# Substitutions in a minibinder against a PadR-family domain

The target is a transcription regulator PadR N-terminal domain-containing protein from Pseudomonadota.

Target sequence: MHRRGDRLTSGRKFNTEELQLMLLCLLNGVPAHGYELIKRLDDISHGYYSPSPGVLYPALGQLESLGFAQVELSGKRKTYQITPAGQDHLQTHAERAQRLHAILQHAAKKMLWMKQAEESEADAAQATGWLPEFVDARKSLKAALLMQSQAGHAEQRRIVAILQRATQKILQASGKQ

Starting binder: EDIELTDEEEEFLRDFLLRFDDDDFAEDLIGNAADRLGPGATRSEVLRELYEFLRRFFRRRRR

Predicted starting complex, target first:
């Protein structure tokens, strides 16, 4: 997080481009008012991410300026709609947009797991769809990496190879084609 | 109005954030709180909002 003077005016969770991609994803389904987009972000993240109008509307204005979204005045409110150029932009960055969606859902499940596991790991597993050993494995990997914080370059290279292999295998199983 | 966290509220926040399995997640929660408040939010305002968010999120289960 980078501060500017005494204020926390930087260190936003998503940069401008990332927020734009998320907004385009939402608009690609159906036109929406700005407040509906805030609610949709809140809903898909189960409360994890809900930006203010002061964050959202500048992002929407930028999408309009870039030609990726267009505005229709419907009575008193602006309705935003994705344009063909916006659809092309979203398609060009589809992989990043998919990762952003996964980030939001994963974060929401982490919050839910923590909330439920205080009472019962079985409840947390049911609520998230995660096996307790899946969560345990993630925690164990994180702890192992922490213990290697001072590793020299040779050890870092060994760990890189392990992590790259694991990443490839995880993604290969998900793609299954 | 009552923006500054009490010592107990700060301890709650610190203890809660230490339970995450991902150090980056605590930073993400702070950034999300800042985004909920909008541009120009101060550190004290962000921490108050984060505290209130966590209180709301975890207290709803008691019903």
């Amino acid at each position: 997080m980078h501060r500017r003077g005494d204020r926390l005016t930087s260190g936003r969770k998503f940069n401008t481009e990332e927020l734009q991609l998320m907004l385009l994803c939402l608009l690609n389904g159906v036109p929406a008012h700005g407040y509906e987009l805030i609610k949709r972000l809140d809903d898909i993240s189960h409360g994890y991410y809900s930006p203010s109008p002061g964050v959202l509307y500048p992002a929407l204005g930028q999408l309009e300026s870039l030609g990726f979204a267009q505005v229709e005045l419907s009575g008193k409110r602006k309705t935003y709609q994705i344009t063909p150029a916006g659809q092309d932009h979203l398609q060009t960055h589809a992989e990043r947009a998919q990762r952003l969606h996964a980030i939001l859902q994963h974060a929401a499940k982490k919050m839910l797991w923590m909330k439920q596991a205080e009472e019962s790991e079985a409840d947390a597993a049911q609520a998230t769809g995660w096996l307790p050993e899946f969560v345990d494995a993630r925690k164990s990997l994180k702890a192992a990496l922490l213990m290697q914080s001072q590793a020299g370059h040779a050890e870092q290279r060994r760990i890189v190879a392990i992590l790259q292999r694991a990443t490839q295998k995880i993604l290969q199983a998900s793609g299954k084609q | 109005e009552d923006i500054e966290l009490t010592d107990e509220e700060e301890e709650f926040l610190r203890d809660f954030l230490l339970r995450f399995d991902d150090d980056d997640f605590a930073e993400d929660l702070i950034g999300n709180a800042a985004d909920r408040l909008g541009p120009g939010a101060t550190r004290s305002e962000v921490l108050r909002e984060l505290y209130e968010f966590l209180r709301r999120f975890f207290r709803r289960r008691r019903r």

All structures and effects on binding described here are a model's predictions, not measurements.

## T to W at position 42

The starting binder has no reliable placement on the target, so its loop residue T42 has no assignable partner. The calculation is indifferent to the substitution. The placement stays uncertain, and T42 is retained.

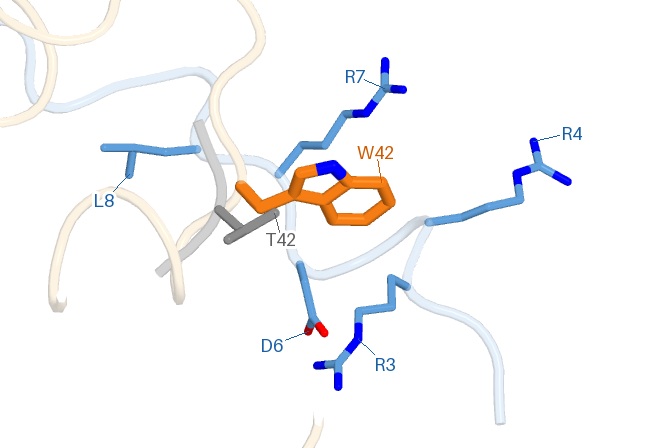
T to W at position 42 near target R3, R4, D6, R7 and L8, with the old side chain gray, the new one orange and target residues blue. Here and below, any dashes link polar atoms that lie close in one sampled model; the description keeps to bonds found in a majority of the models.

## F to D at position 25

Binder F25, in helix 2, also has no dependable contacts. Exchanging its ring for an acid is neither favored nor disfavored. With both placements uncertain, this says little about the position, and F25 stays.

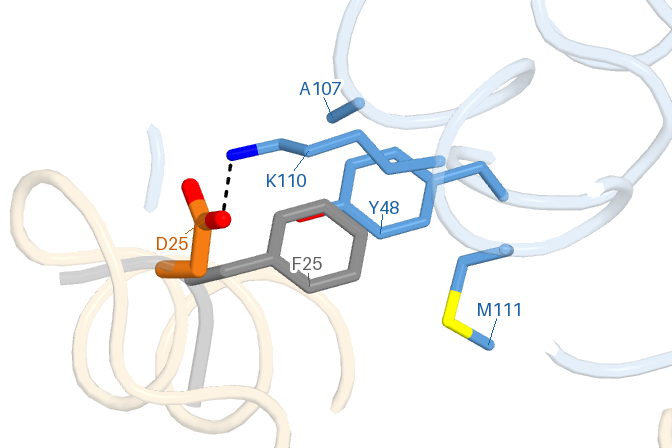
F to D at position 25, with target Y48, A107, K110 and M111.

## D to W at position 21

Binder D21 lies in the acidic loop after helix 1, its partners unknown. The calculation rates this variant about level with the start. The large ring brings no settled pose and is not kept.

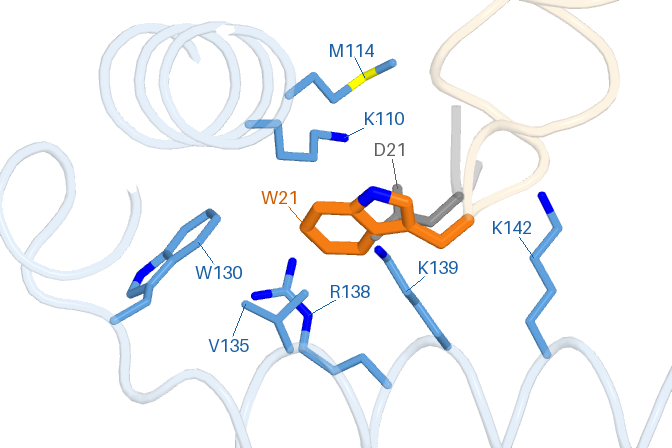
D to W at position 21, with target residues including R138, K139 and K142.

## G to A at position 31

Binder G31 sits in helix 2, without assignable contacts. The calculation favors alanine, making this the best design so far. A credible pose appears, with A31 against target K13. Alanine supports a helix better than flexible glycine, so it probably steadies helix 2 while adding a small packing surface.

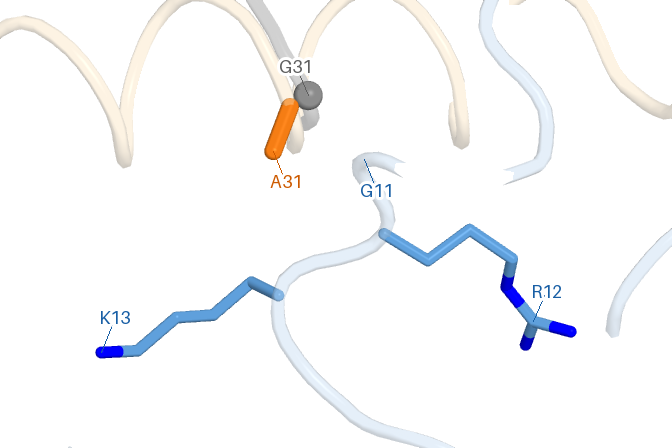
G to A at position 31, with target G11, R12 and K13.

## F to E at position 20, D to W at 21, T to Y at 42

Binder F20, in helix 1, rests on target M114. D21 forms a salt bridge, a pairing of opposite charges, with target R138 and lies against K139, while T42 grazes target G5, D6 and L8. The variant is disfavored, and its pose becomes uncertain. An acid beside methionine is a plausible liability, but the three effects cannot be separated.

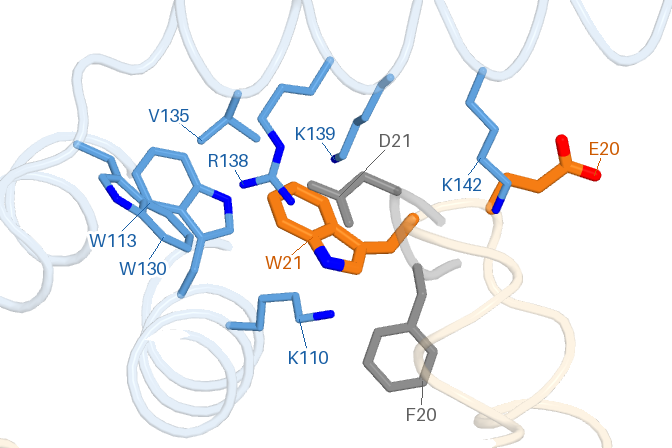
F to E at position 20 and D to W at 21, with target residues including K110, R138 and K139.

## D to R at position 21

This substitution reverses the charge facing target R138 and K139. The calculation shows no real preference, so D21 stays. R21 finds no steady partner, but the neighboring acids rearrange: D23 leaves target K142 for K110, replacing D22 there, and D24 takes K142. This exchange may cushion the lost salt bridge.

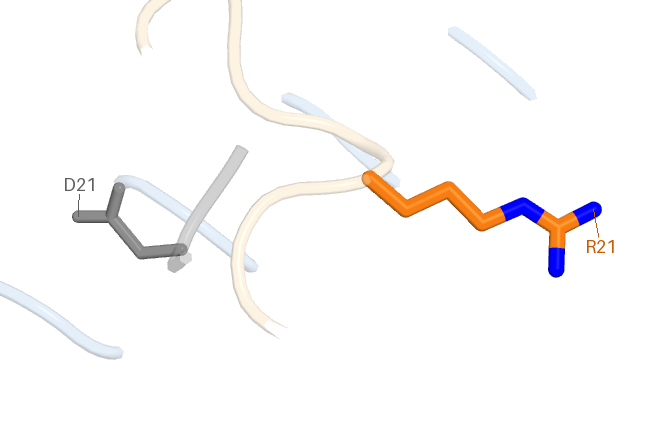
D to R at position 21, with the old binder laid onto the new pose and no target residue close enough to draw.

## D to Y at position 21, R to Q at 36, A to L at 41

Binder D21 pairs with target R138, R36 in helix 2 leans on target S50, and loop residue A41 makes a backbone hydrogen bond with target L8. The calculation strongly disfavors the combination, and no reliable pose remains. Since D21 could be replaced in the previous variant, suspicion falls on the other two substitutions or on tyrosine's bulk.

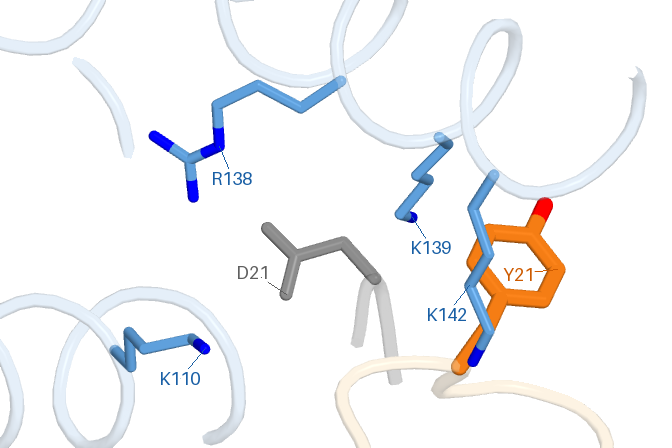
D to Y at position 21, with the variant laid onto the earlier pose beside target K110, R138, K139 and K142.

## F to K at position 25

In the best design so far, F25 nestles among target Y48, A107, K110 and M111. Lysine is disfavored, and the binder loses its defined placement. This largely nonpolar patch probably needs the ring, and a positive charge near target K110 may add repulsion. The earlier acid here was tested with no settled interface to lose.

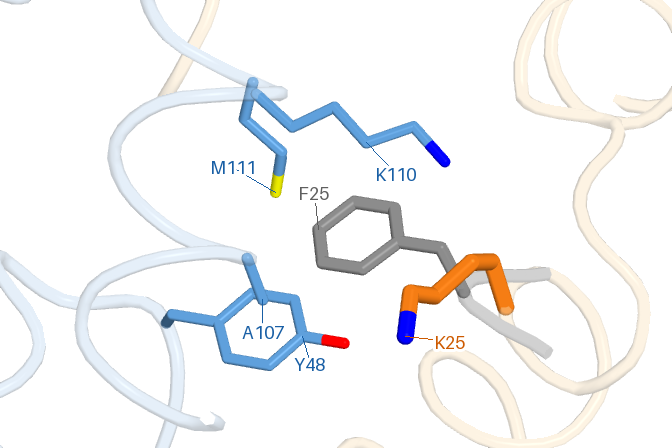
F to K at position 25, with target Y48, A107, K110 and M111.

## D to E at position 22

Binder loop residue D22 forms a salt bridge with target K110. Although the charge is conserved, the calculation disfavors glutamate, and the pose turns uncertain. That bridge disappeared harmlessly in an earlier variant, so aspartate's shorter side chain may matter more for shaping the loop.

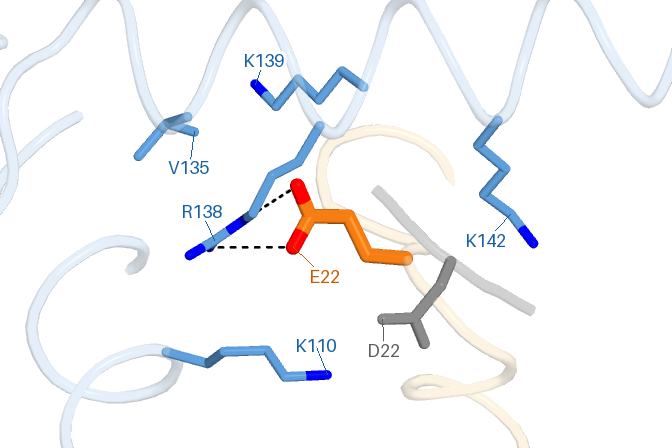
D to E at position 22, with target residues including K110 and K142.

## F to N at position 25, N to K at 32, F to L at 57

Binder F25 covers the patch around target Y48 and M111, and N32 in helix 2 hydrogen-bonds to the backbone of target Y48. F57, in helix 3, lies on target M111, M114 and K115. This variant is heavily disfavored and has no trustworthy pose. Removing two rings and a polar anchor together likely costs too much.

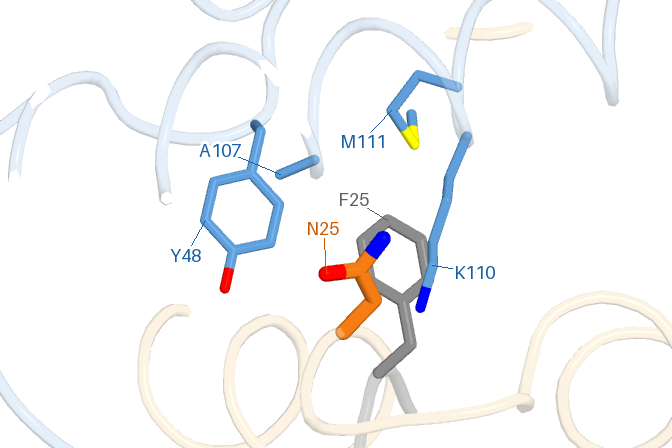
F to N at position 25, with target Y48, A107, K110 and M111.

## T to S at position 6, D to R at 21, F to H at 57

Binder T6, in the opening loop, has no lasting target contact. D21 pairs with target R138, and F57 spans target M111, M114 and K115. The calculation favors the trio, and all three are carried forward.

S6 and R21 have no steady partners, and H57 keeps only target M111, which binder F58 now also reaches. D23 replaces D22 at target K110, and D24 gains K142. A similar rearrangement brought no benefit with R21 alone, so the contacts do not clearly explain the gain.

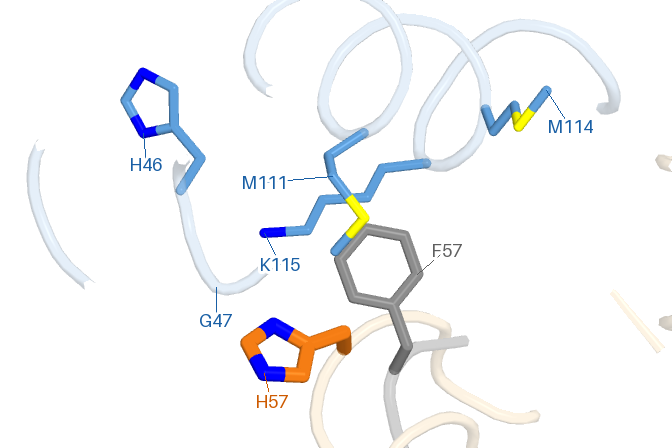
F to H at position 57, with target H46, G47, M111, M114 and K115.

## D to N at position 24, D to Y at 28, F to W at 53

In helix 2, binder D24 pairs with target K142, while D28 bridges to target R7 and K13 and hydrogen-bonds to Y48. F53, in helix 3, fits against target G47 and M111. The result is strongly disfavored, with no dependable placement. Two acids facing basic residues are gone and tryptophan may crowd its site, though no single cause is isolated.

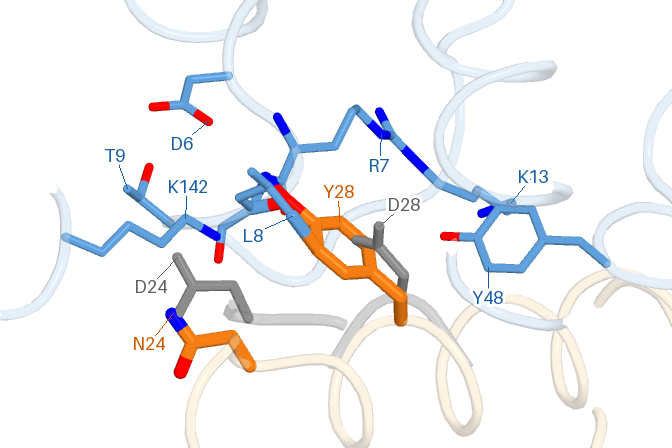
D to N at position 24 and D to Y at 28, with target residues including R7, K13, Y48 and K142.

## N to H at position 32, R to K at 36, F to Y at 58

Binder N32 bonds to the backbone of target Y48, R36 touches target S50, and F58 in helix 3 covers target M111, M114 and K115. The calculation disfavors these substitutions by a wide margin, leaving the pose unresolved. Each looks modest, but histidine may miss the hydrogen-bond geometry that asparagine provides.

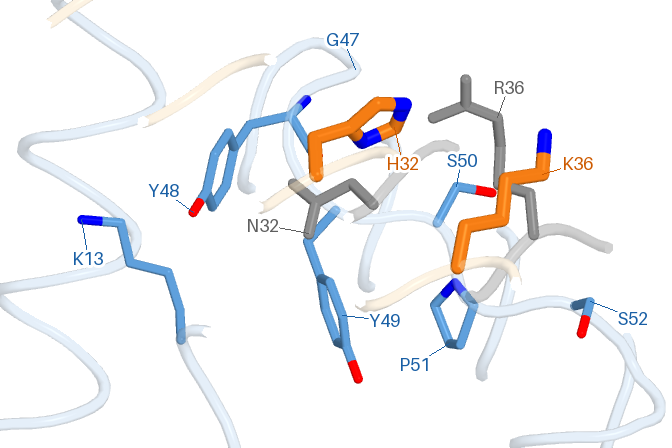
N to H at position 32 and R to K at 36, with target residues including Y48, Y49 and S50.

## N to V at position 32, L to F at 37, R to H at 62

Binder N32 holds the target Y48 backbone, L37 at the end of helix 2 brushes target S52, and R62 in the tail has no steady partner. The variant is strongly disfavored and cannot be placed reliably. Valine's side chain cannot hydrogen-bond. All three variants replacing N32 fare badly, which suggests it matters, although none changes it alone.

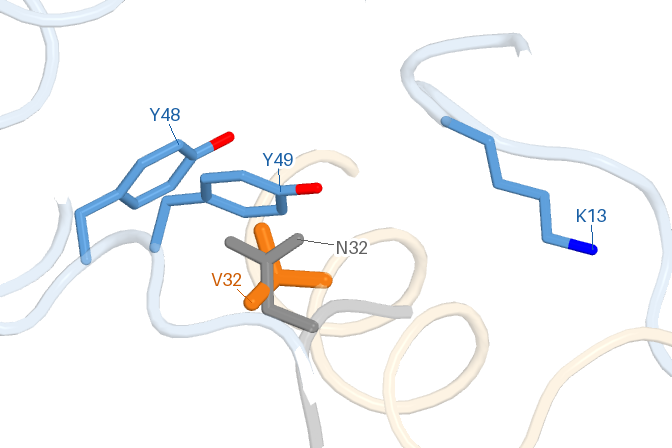
N to V at position 32, with target K13, Y48 and Y49.

## L to V at position 29, A to Y at 31, R to N at 62

Binder L29, in helix 2, skims target Y48 and M111. A31 sits against target R12 and K13, and R62 has no lasting contact. The calculation disfavors the set, and the pose is again uncertain. Tyrosine may be too large for alanine's spot, and branched valine may weaken the helix.

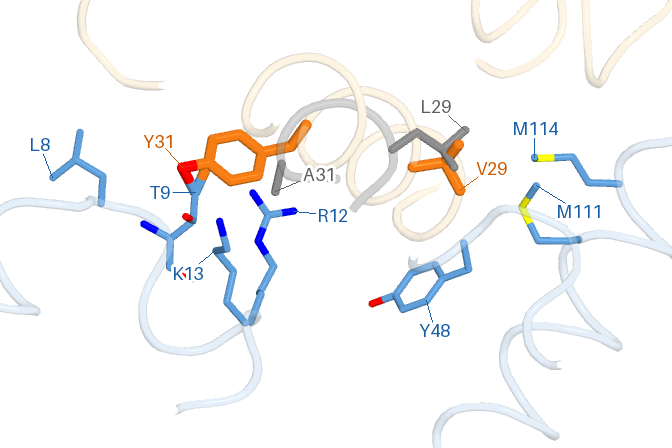
L to V at position 29 and A to Y at 31, with target residues including R12, K13, Y48 and M111.

## F to L at position 20

Binder F20 lies against target M114. Leucine is favored by the calculation and joins the best design so far. L20 keeps that contact and adds a hydrogen bond from its backbone to target K139. D22 now bridges target K110 and K142, while D23 releases K110. A smaller nonpolar side chain may let the adjoining loop settle closer to these lysines.

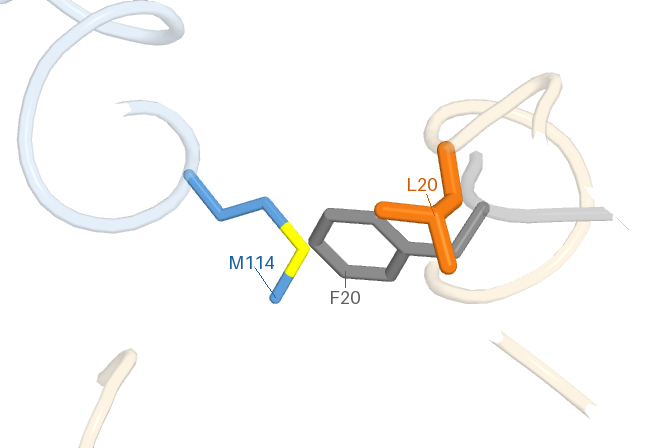
F to L at position 20, with target M114.

## L to E at position 20, E to F at 27, R to M at 43

Binder L20 contacts target M114 and K139. Neither E27 in helix 2 nor R43 in helix 3 has a steady target partner. The calculation strongly disfavors this variant.

E20 still touches target M114 and takes over the K110 salt bridge from D22, but loses the K139 hydrogen bond. F27 finds no partner, and M43 only grazes target G5. Both variants with E20 are disfavored, consistent with a nonpolar preference there, though both carry other substitutions.

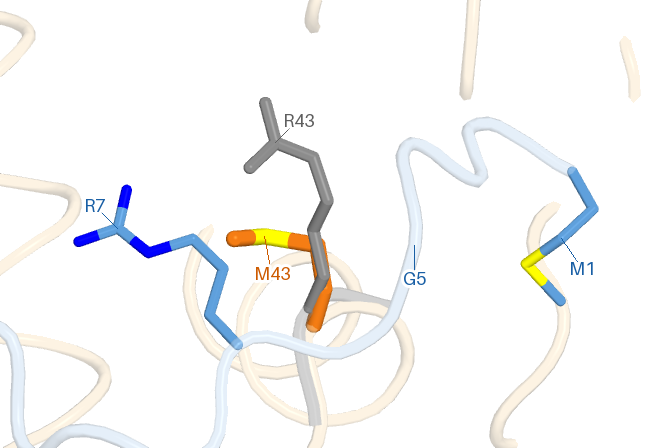
R to M at position 43, with target M1, G5 and R7.

## L to V at position 37, H to F at 57, F to L at 58

Binder L37 brushes target S52, H57 rests on target M111, and F58 now only skims target M114. The calculation favors this combination, and all three substitutions are kept.

The restored F57 spans target M111, M114 and K115, while V37 and L58 make only light contacts. Binder R21 gains a salt bridge with target D136 and packs against K139, L29 settles on target M111, and F25 loses target A107. Better coverage of the methionines may help, but the credit cannot be divided.

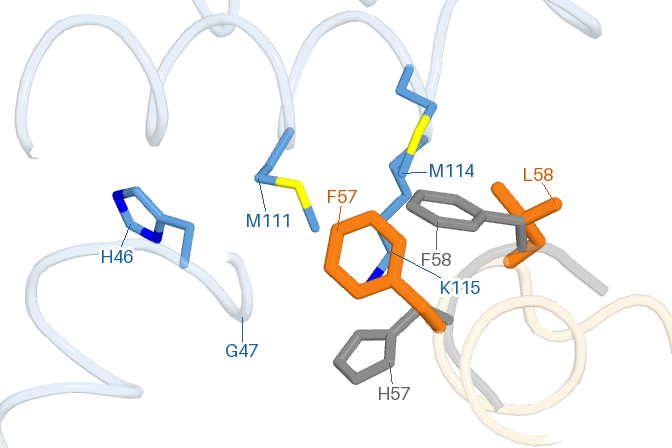
H to F at position 57 and F to L at 58, with target residues including M111, M114 and K115.

## R to L at position 19, A to G at 41, L to I at 47

Binder R19, in helix 1, pairs with target E118. A41 bonds backbone to backbone with target L8, and L47 in helix 3 has no steady target contact. The variant is heavily disfavored.

L19 loses the salt bridge, G41 merely grazes target R7 and L8, and I47 remains unpartnered. Binder D35 also leaves target V55. F25 regains target A107 and the F57 backbone bonds to target K115, but these apparently do not offset the lost polar anchors. Glycine may loosen the loop.

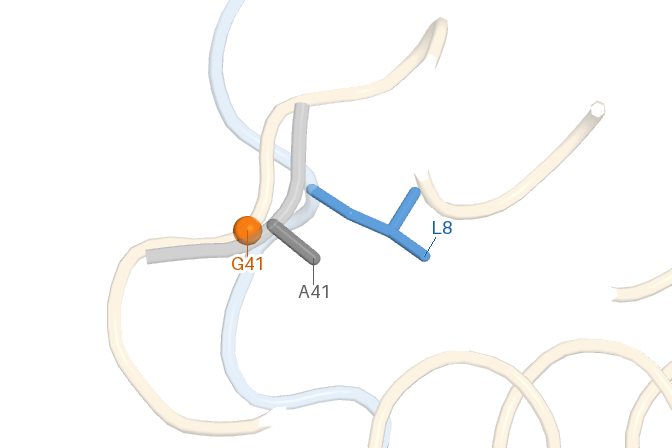
A to G at position 41, with target L8.

## What this target wants from a binder

The best design overall carries S6, L20, R21, A31, V37 and L58, with F57 back as it began. The calculation favors it greatly over the start and predicts its interface with confidence.

Final binder: EDIELSDEEEEFLRDFLLRLRDDDFAEDLIANAADRVGPGATRSEVLRELYEFLRRFLRRRRR

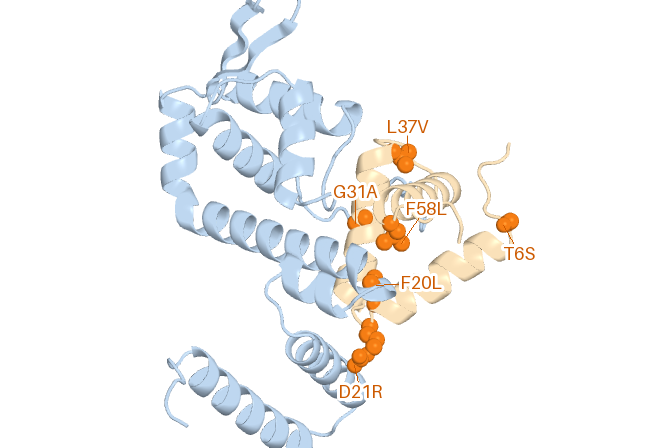
The final complex, with the target pale blue, the binder pale orange and side chains that differ from the start as orange spheres.

The predictions favor a nonpolar center over target M111 and M114, supplied by binder F16, L20, F25, L29, F53, L54 and F57. Single substitutions support keeping the ring at 25 and choosing leucine over phenylalanine at 20.

Around that center, the favored design matches charges. Binder D22 and D24 meet target K142, D22 also meets K110, D28 meets target K13, and D35 meets target R12. Binder R19 and R21 pair with target E118 and D136, though position 21 also tolerates aspartate.

Along the target's loops, the predictions favor small alanine at 31 and preserved hydrogen bonds: binder D28 and N32 to target Y48, D35 to target Y49 and S52, and the A41 backbone to target L8.

They argue against lysine at 25 and a longer acid at 22. With less certainty, because the substitutions came in groups, they also discourage an acid at 20, bulk at 31, and replacing R19, D24, D28, N32 or A41.